A phenylalanine on one of the target's helices is the landmark of this binding site, with leucines and a methionine nearby and charged residues around the rim. The target is a response regulatory domain-containing protein from an Acidobacteriota bacterium, and the sequence shown may be just one domain of it. The binder is a 68-residue minibinder. All structures and effects here come from computational prediction, and none has been confirmed by experiment.

Target sequence: MPRKILVVEDNDMNMQLVEFLLEEGGYDIVKAASGEEALAITREGETAPDLILMDIHLPGMDGLSVVREMKTNERTRRIPILALTAHAMRGDKDRFLEAGCDGYISKPIDVKTFISSIEQYLA

Starting binder sequence: MSKEEEEEEEEEIYEMMRRILSLIRILKEIAKRAKSEEEKIIIQELEDALAEILIILVEYRAERRRRQ

A model of the two together, with the target as the first chain:
């Protein structure tokens, strides 16, 4: 069965690009347009995703707060979470790690390296 | 344009995106065997150009959906 990736992103263009790249990389995708939707999916899903891509700059609920909640939940705490973010500054990396992110991927997404970046966390 | 024609055009754009991504993957494999700095530069320029075209197609596809 293909690996399953939960993508949390509210921007339609970004979601379409990520979906395209992941599908062509051989992954199944579950989409969430908000942090609230992402939490609901992880609580009610038949199977847990193998990795979560989390846009931390979501409107409404703070993306890092979503990460913290997922890392305290027994169903999701072991799932790798990658922050999907604009250019990460020095202080931003510390905040991602403190919240529980396992890594990050910078925006704009580099179509040449995106899949290989994710594969590092799917061992 | 009919709904069926719009769906066919969407599929054609998607297939172009797949072909471009496939070419990028092929270029990455060729780059692993590049022997000269000149070859590496040429391959990188091709990858970058194809990546830019891919992004343009994604943007075009997204804009069409918003207008519908």
């Amino acid at each position: 069965m293909p690996r399953k990736i939960l993508v949390v992103e509210d921007n339609d263009m970004n979601m379409q690009l990520v979906e395209f790249l992941l599908e062509e990389g051989g992954y199944d995708i579950v989409k969430a347009a908000s942090g609230e939707e992402a939490l609901a999916i992880t609580r009610e899903g038949e199977t847990a995703p193998d990795l979560i891509l989390m846009d931390i700059h979501l409107p409404g609920m703070d993306g890092l707060s979503v990460v913290r909640e997922m890392k305290t939940n027994e169903r999701t705490r072991r799932i790798p979470i990658l922050a999907l973010t604009a250019h990460a500054m020095r202080g931003d990396k510390d905040r991602f790690l403190e919240a529980g992110c396992d890594g990050y991927i910078s925006k704009p997404i580099d179509v040449k390296t995106f899949i290989s970046s994710i594969e590092q966390y799917l061992a | 344009m009919s709904k069926e024609e719009e769906e066919e055009e969407e599929e054609e754009i998607y297939e172009m995106m797949r072909r471009i991504l496939s070419l990028i993957r092929i270029l990455k494999e060729i780059a692993k065997r590049a022997k000269s700095e000149e070859e590496k530069i040429i391959i990188q320029e091709l990858e970058d150009a194809l990546a830019e075209i891919l992004i343009i197609l994604v943007e075009y596809r997204a804009e069409r959906r918003r207008r519908q």

The phenylalanine is target F20. In the starting model, Y14, M17, R18 and L21 of the binder's first helix gather around it, joined by L54 of the second helix. That second helix also lies across target M13, Q16 and L17, and reaches a target loop that carries V111 and K112. Each variant below makes one swap in the current lead, the best design so far, which at first is the starting binder.

## Variant 1: K28M

The K28M mutant is predicted to bind the target more avidly than the starting design. Binder K28, on the first helix, donates a hydrogen bond to the backbone of target K112. Methionine gives up that bond and rests against K112 instead. Meanwhile binder E47, on the second helix, gains both close contact and a salt bridge with the same target lysine.

A plausible reading is that the original design holds two positive charges too close together, and that a neutral side chain lets K112 settle among the binder's acidic residues. K28M is carried forward into the current lead.

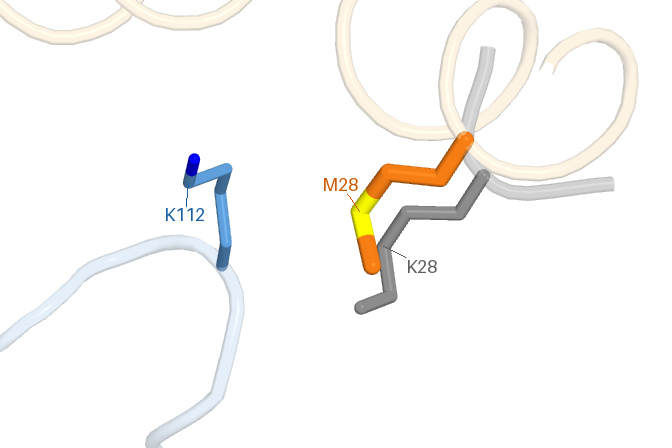
K28M beside target K112, with the old side chain in gray, the new one in orange and the target in blue, as in all the close-ups. These views use one predicted model apiece and draw its polar contacts as dashes; a bond that most other predictions lack is treated as absent in the text.

## Variant 2: I55F

Carrying I55F, the binder is expected to attach to the target about as firmly as the current lead. Binder I55, on the second helix, leans on target L17. The larger phenylalanine keeps that contact and extends to target V111. A ring is chemically at home among these nonpolar side chains, but the extra reach brings no clear benefit, so isoleucine stays.

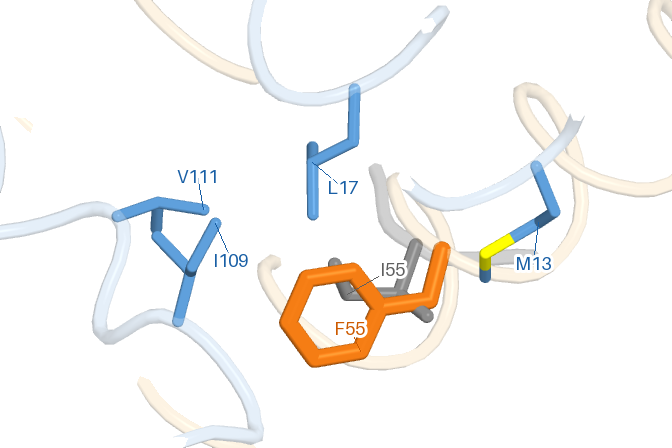
I55F with target M13, L17, I109 and V111.

## Variant 3: I55Y

For the binder in complex with the target, I55Y is predicted to be an affinity-neutral change. Like phenylalanine, tyrosine spans target L17 and V111, and its hydroxyl adds a hydrogen bond to the backbone of target I109. Such a bond replaces bonds that both partners could make with water, which may be why it yields so little. Position 55 evidently has room for a ring without needing one, and the lead is unchanged.

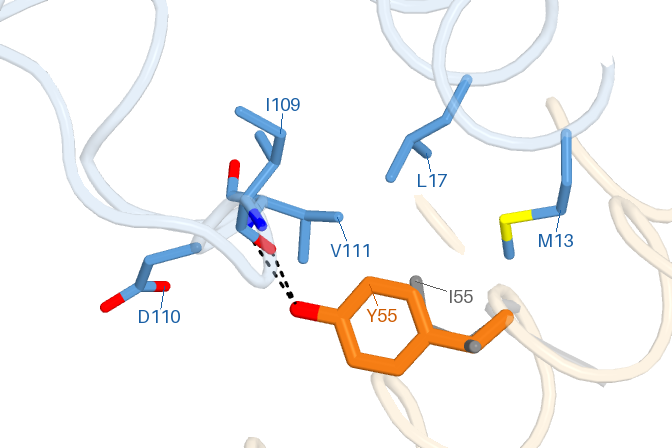
I55Y with target M13, L17, I109, D110 and V111.

## Variant 4: E47W

With E47W, the binder appears in the model to bind the target far less tightly. Binder E47 lies against target K112 and pairs with its charge. Tryptophan still touches the lysine but cannot form the salt bridge, and binder M28 loses its own contact with K112.

The swap removes a negative charge and inserts a bulky ring at once. Either could unsettle the arrangement around the lysine, and this variant cannot separate the two. The lead keeps E47.

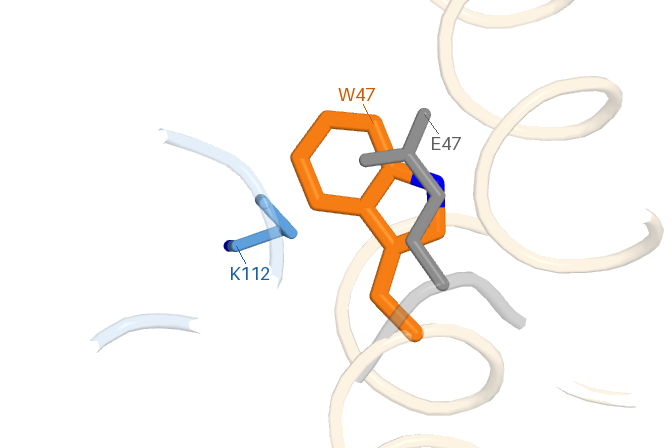
E47W beside target K112.

## Variant 5: R25N

Note on R25N: predicted binding stays put. In the current lead, binder R25 on the first helix only grazes target E24 and G25. The shorter, neutral asparagine makes no lasting contact with the target. An arginine near a glutamate may look useful, but this one seems too loosely engaged to be missed. The swap is not adopted.

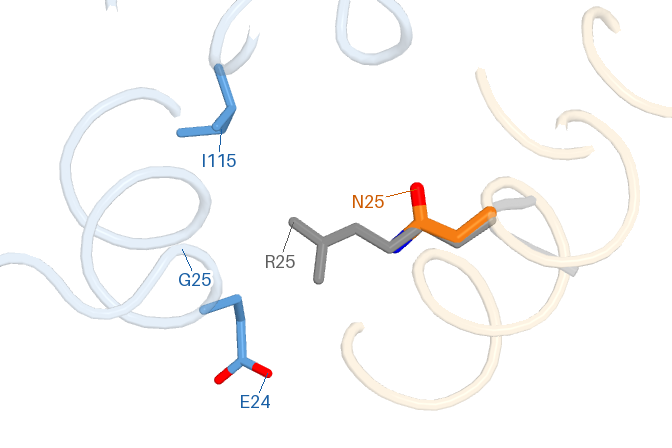
R25N with target E24, G25 and I115.

## Variant 6: L54F

The L54F mutant should, by prediction, bind the target much less avidly than the current lead. Binder L54 sits in the nonpolar center of the interface, between target F20 and V111. Phenylalanine keeps both neighbors and also meets target L17 and L21.

Touching more residues does not guarantee a better fit. The likely trouble is that leucine already fills this space, so a wider, rigid ring crowds the surfaces that must close around it. L54 stays.

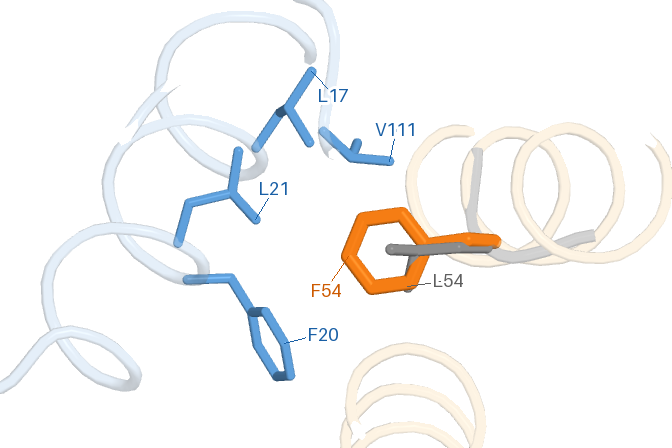
L54F among target L17, F20, L21 and V111.

## Variant 7: R61Y

Carrying R61Y, the binder is predicted to attach to the target more firmly. Binder R61, toward the far end of the second helix, makes only glancing contact with target Q16 in the current lead. Tyrosine lies properly against that glutamine, and the neighboring binder A62 comes into contact with it too.

An aromatic ring offers a broad surface to a glutamine side chain and is less flexible than arginine, while its hydroxyl suits a partly exposed position. These features probably help this end of the helix sit against the target. The current lead becomes K28M/R61Y.

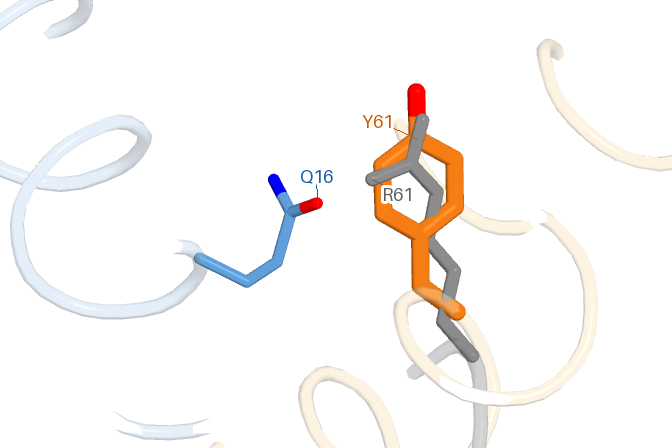
R61Y beside target Q16.

## Variant 8: M28Q

In the modelled complex, M28Q is an affinity-neutral change. Glutamine trades the methionine's nonpolar contact with target K112 for a hydrogen bond to its backbone, the kind of bond the original lysine makes. Binder I24 loses touch with K112, and the salt bridge from binder E47 disappears.

Since glutamine does about as well as methionine, the benefit at position 28 may come mainly from removing the positive charge. The E47 salt bridge also proves dispensable here, which suggests that its loss alone does not explain E47W. The lead retains M28.

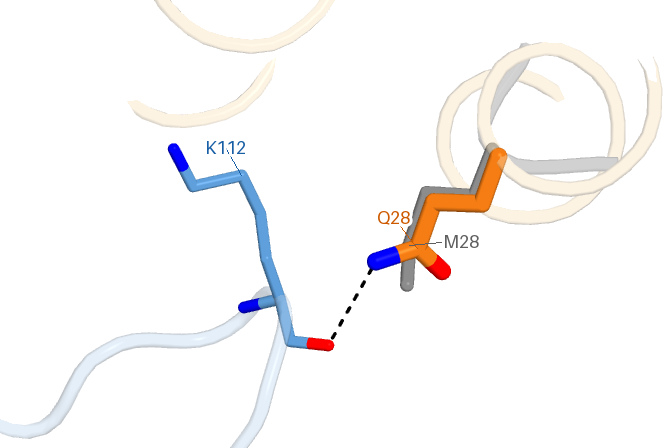
M28Q beside target K112.

## Variant 9: M17Q

With M17Q, the binder appears to bind the target far less tightly, according to the prediction. Binder M17, on the first helix, presses against target F20. The glutamine variant cannot be placed on the target reliably, so its new contacts are unknown.

Glutamine is close to methionine in size, which points to polarity as the cause: an amide is costly to bury against a phenyl ring that offers it no good hydrogen-bonding partner. The same substitution that is harmless at position 28 is poorly tolerated here, and M17 stays.

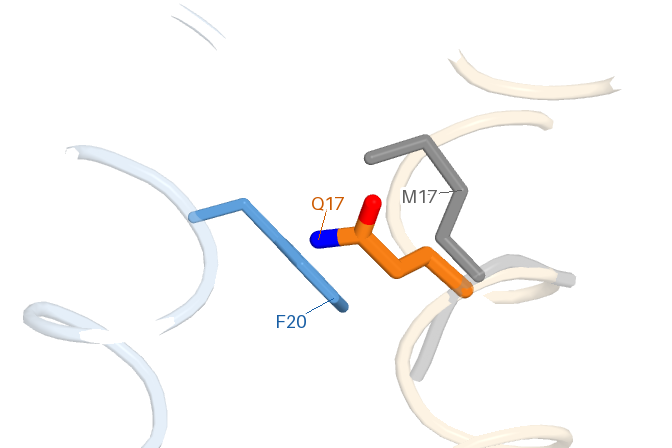
M17Q beside target F20, with the variant laid onto the earlier design's pose.

## Variant 10: L54Y

Note on L54Y: predicted binding goes down sharply. Leucine's contacts with target F20 and V111 give way to a complex too uncertain to interpret. Tyrosine brings the bulk of phenylalanine plus a hydroxyl into nonpolar surroundings. Because phenylalanine also fares badly, size and shape seem sufficient to explain the loss. The lead keeps its leucine.

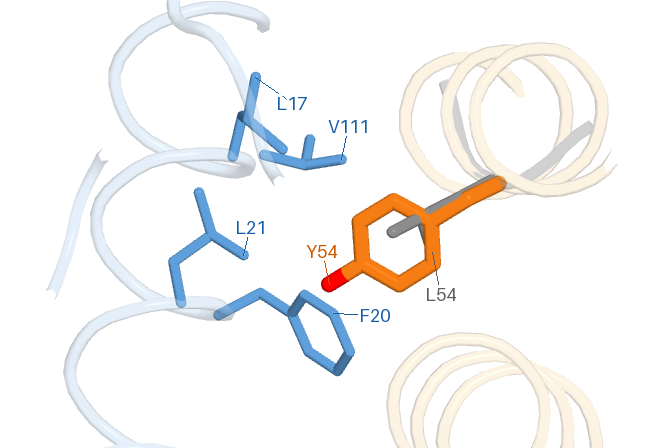
L54Y among target L17, F20, L21 and V111, with the variant laid onto the earlier design's pose.

## Variant 11: Q44F

The Q44F mutant is expected to bind the target about as avidly as the current lead. Binder Q44, on the second helix, just brushes target K112, and phenylalanine finds no stable contact at all. A hydrophobic side chain helps an interface when it has a surface to cover, and this one seems to have none. It is not carried forward.

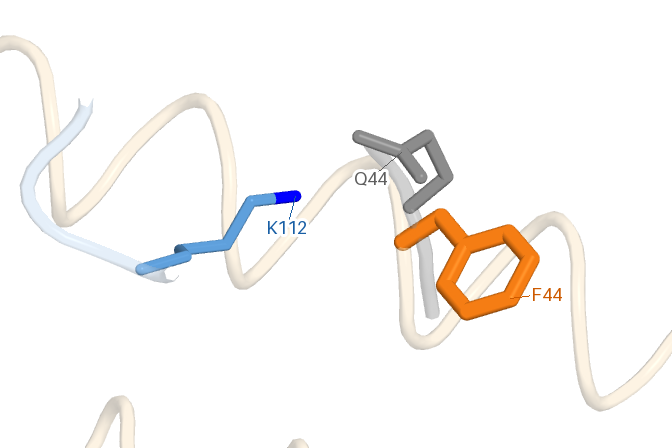
Q44F near target K112.

## Variant 12: R66L

Carrying R66L, the binder is computed to attach to the target with roughly equal firmness. Binder R66, near the C-terminus, is only marginally in touch with target D12. Leucine makes closer contact with that aspartate but has no charge to offer it. Neither the lost charge nor the added contact seems to matter at this edge of the site, and R66 remains.

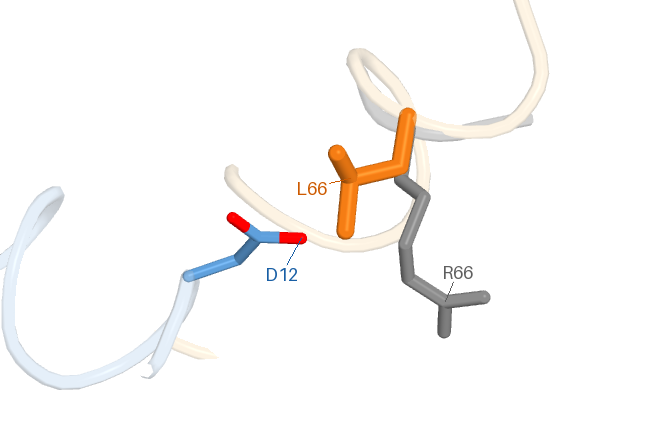
R66L beside target D12.

## Variant 13: Q44P

For the bound complex, Q44P is predicted to be affinity-neutral. The faint contact of glutamine with target K112 is lost, and proline makes no persistent one of its own. Proline lacks a backbone amide hydrogen and often distorts a helix, so a neutral result at the interface should not be read as assurance about folding stability. The lead is unchanged.

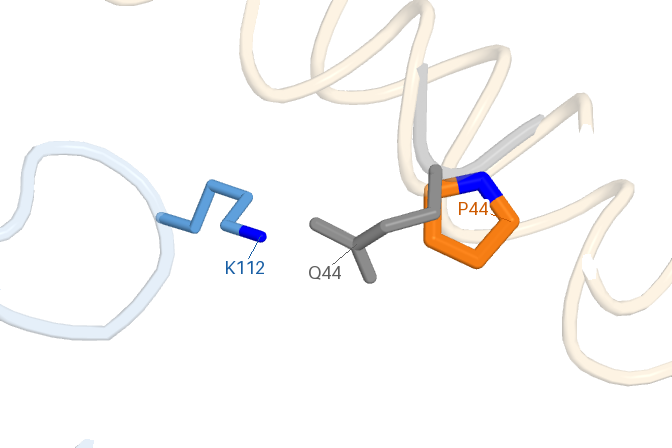
Q44P near target K112.

## Variant 14: R66E

With R66E, the modelled binder appears to bind the target just as tightly. Where arginine skims target D12, glutamate lies against it and brings two negative charges close together. One might expect a penalty, but water probably screens the repulsion at so peripheral a position. Positive, nonpolar and negative side chains all perform alike here, and the lead keeps arginine.

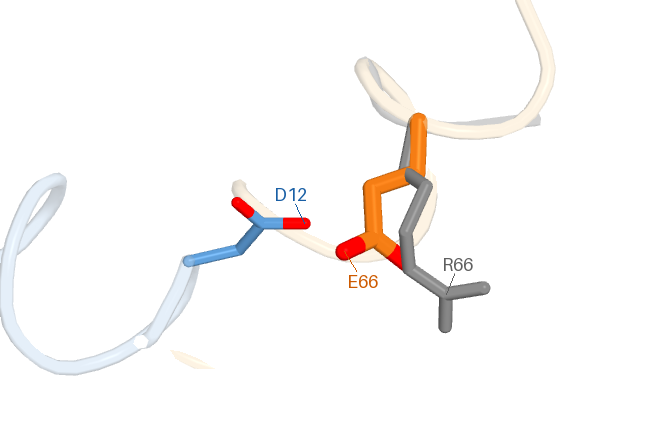
R66E beside target D12.

## Variant 15: E59Q

Note on E59Q: computed binding holds steady. Binder E59, on the second helix, rests against target M13, and glutamine does the same. The two side chains have nearly the same shape, so the contact presumably depends on their shared carbon stem rather than on charge. E59 is retained.

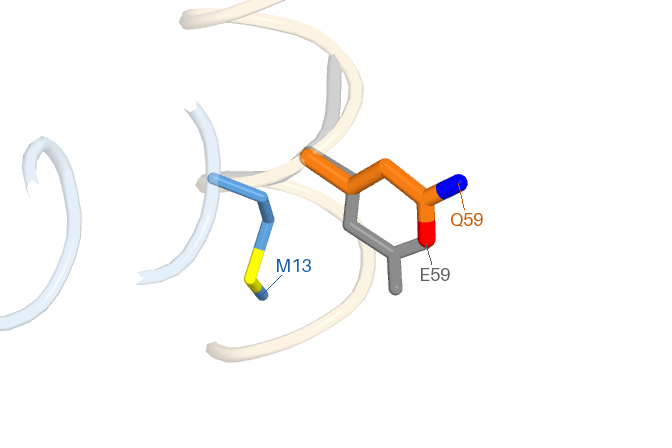
E59Q beside target M13.

## Variant 16: A51E

The A51E mutant is predicted to bind the target much as the current lead does. Binder A51, on the second helix, hardly reaches target V111. Glutamate makes fuller contact with the valine and accepts a hydrogen bond from its backbone, but also approaches the negatively charged target D110. The new attraction and repulsion may cancel, or both may be minor. Alanine stays.

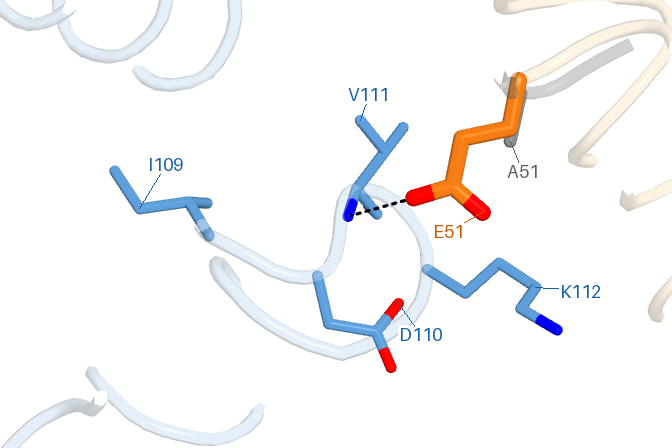
A51E with target I109, D110, V111 and K112.

## Variant 17: R25H

Carrying R25H, the binder is expected to hold the target with equal firmness. Histidine, like asparagine, drops the arginine's light touch on target E24 and G25 and establishes nothing in its place. The agreement between these swaps suggests that binder position 25 contributes little to the interface. The lead stays as it is.

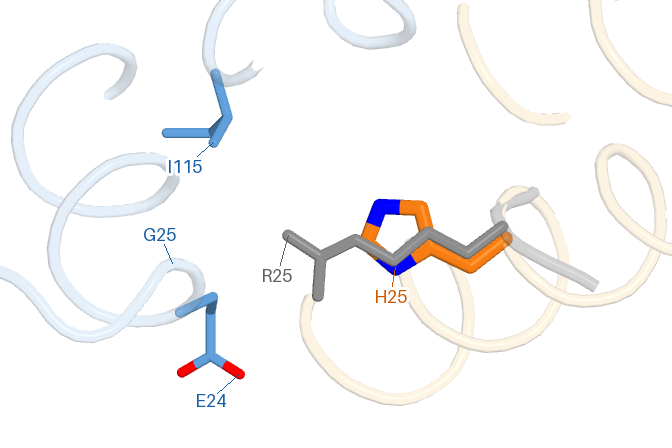
R25H with target E24, G25 and I115.

## Variant 18: L54W

For the binder in complex with the target, L54W is predicted to be a strongly affinity-reducing change. The largest side chain replaces the leucine between target F20 and V111, and no trustworthy bound arrangement emerges. Every aromatic tried here does badly, with or without a polar group, which supports the idea of a tight limit on space. L54 is kept.

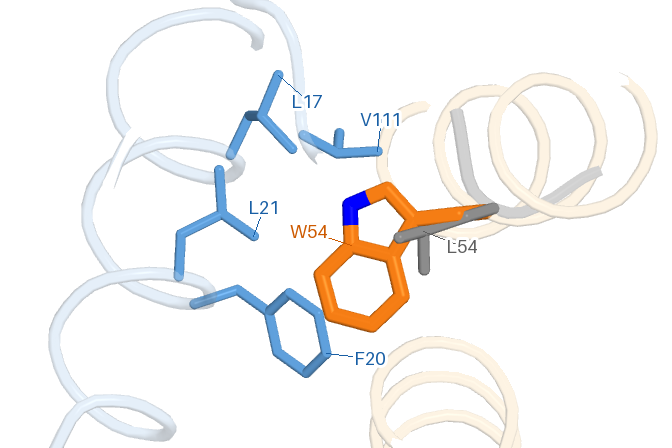
L54W among target L17, F20, L21 and V111, with the variant laid onto the earlier design's pose.

## Variant 19: Q44R

With Q44R, the binder appears in the model to bind just as tightly. Arginine loses the glutamine's slight contact with target K112 and does not engage the target steadily. A positive charge seems harmless here, unlike at position 28, presumably because it can stay clear of the lysine. The swap is not kept.

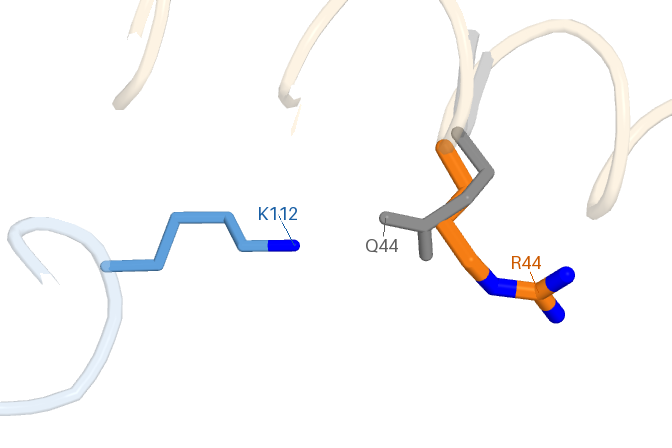
Q44R near target K112.

## What the target wants

The best design overall is K28M/R61Y. It is predicted to bind far better than the starting binder, and its interface is modelled with confidence.

Final binder sequence: MSKEEEEEEEEEIYEMMRRILSLIRILMEIAKRAKSEEEKIIIQELEDALAEILIILVEYYAERRRRQ

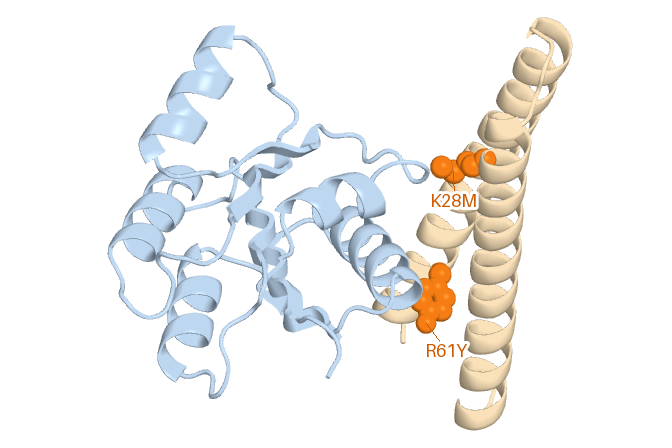
The final complex, with the target in pale blue, the binder in pale orange and the side chains that differ from the start as orange spheres.

The predictions favor a closely fitted nonpolar center around target F20, with methionine at binder position 17 and leucine at 54. Binder Y14, R18 and L21 complete this patch, with Y14 hydrogen bonding to target E23 and R18 pairing with target E24, while binder V58 covers target M13, Q16 and L17. These supporting residues are never varied, so their importance is inferred from the structure alone.

On the flanks, the predictions favor a neutral methionine or glutamine at binder position 28, with the acidic E47 and D48 retained beside target K112, and a tyrosine at 61 against target Q16. Position 55 accepts isoleucine or an aromatic ring, and positions 25, 44, 51, 59 and 66 are indifferent to the swaps tried. The choices to avoid, on this computed evidence, are a polar glutamine at 17, any aromatic at 54, tryptophan at 47 and a lysine at 28 facing the target's own lysine.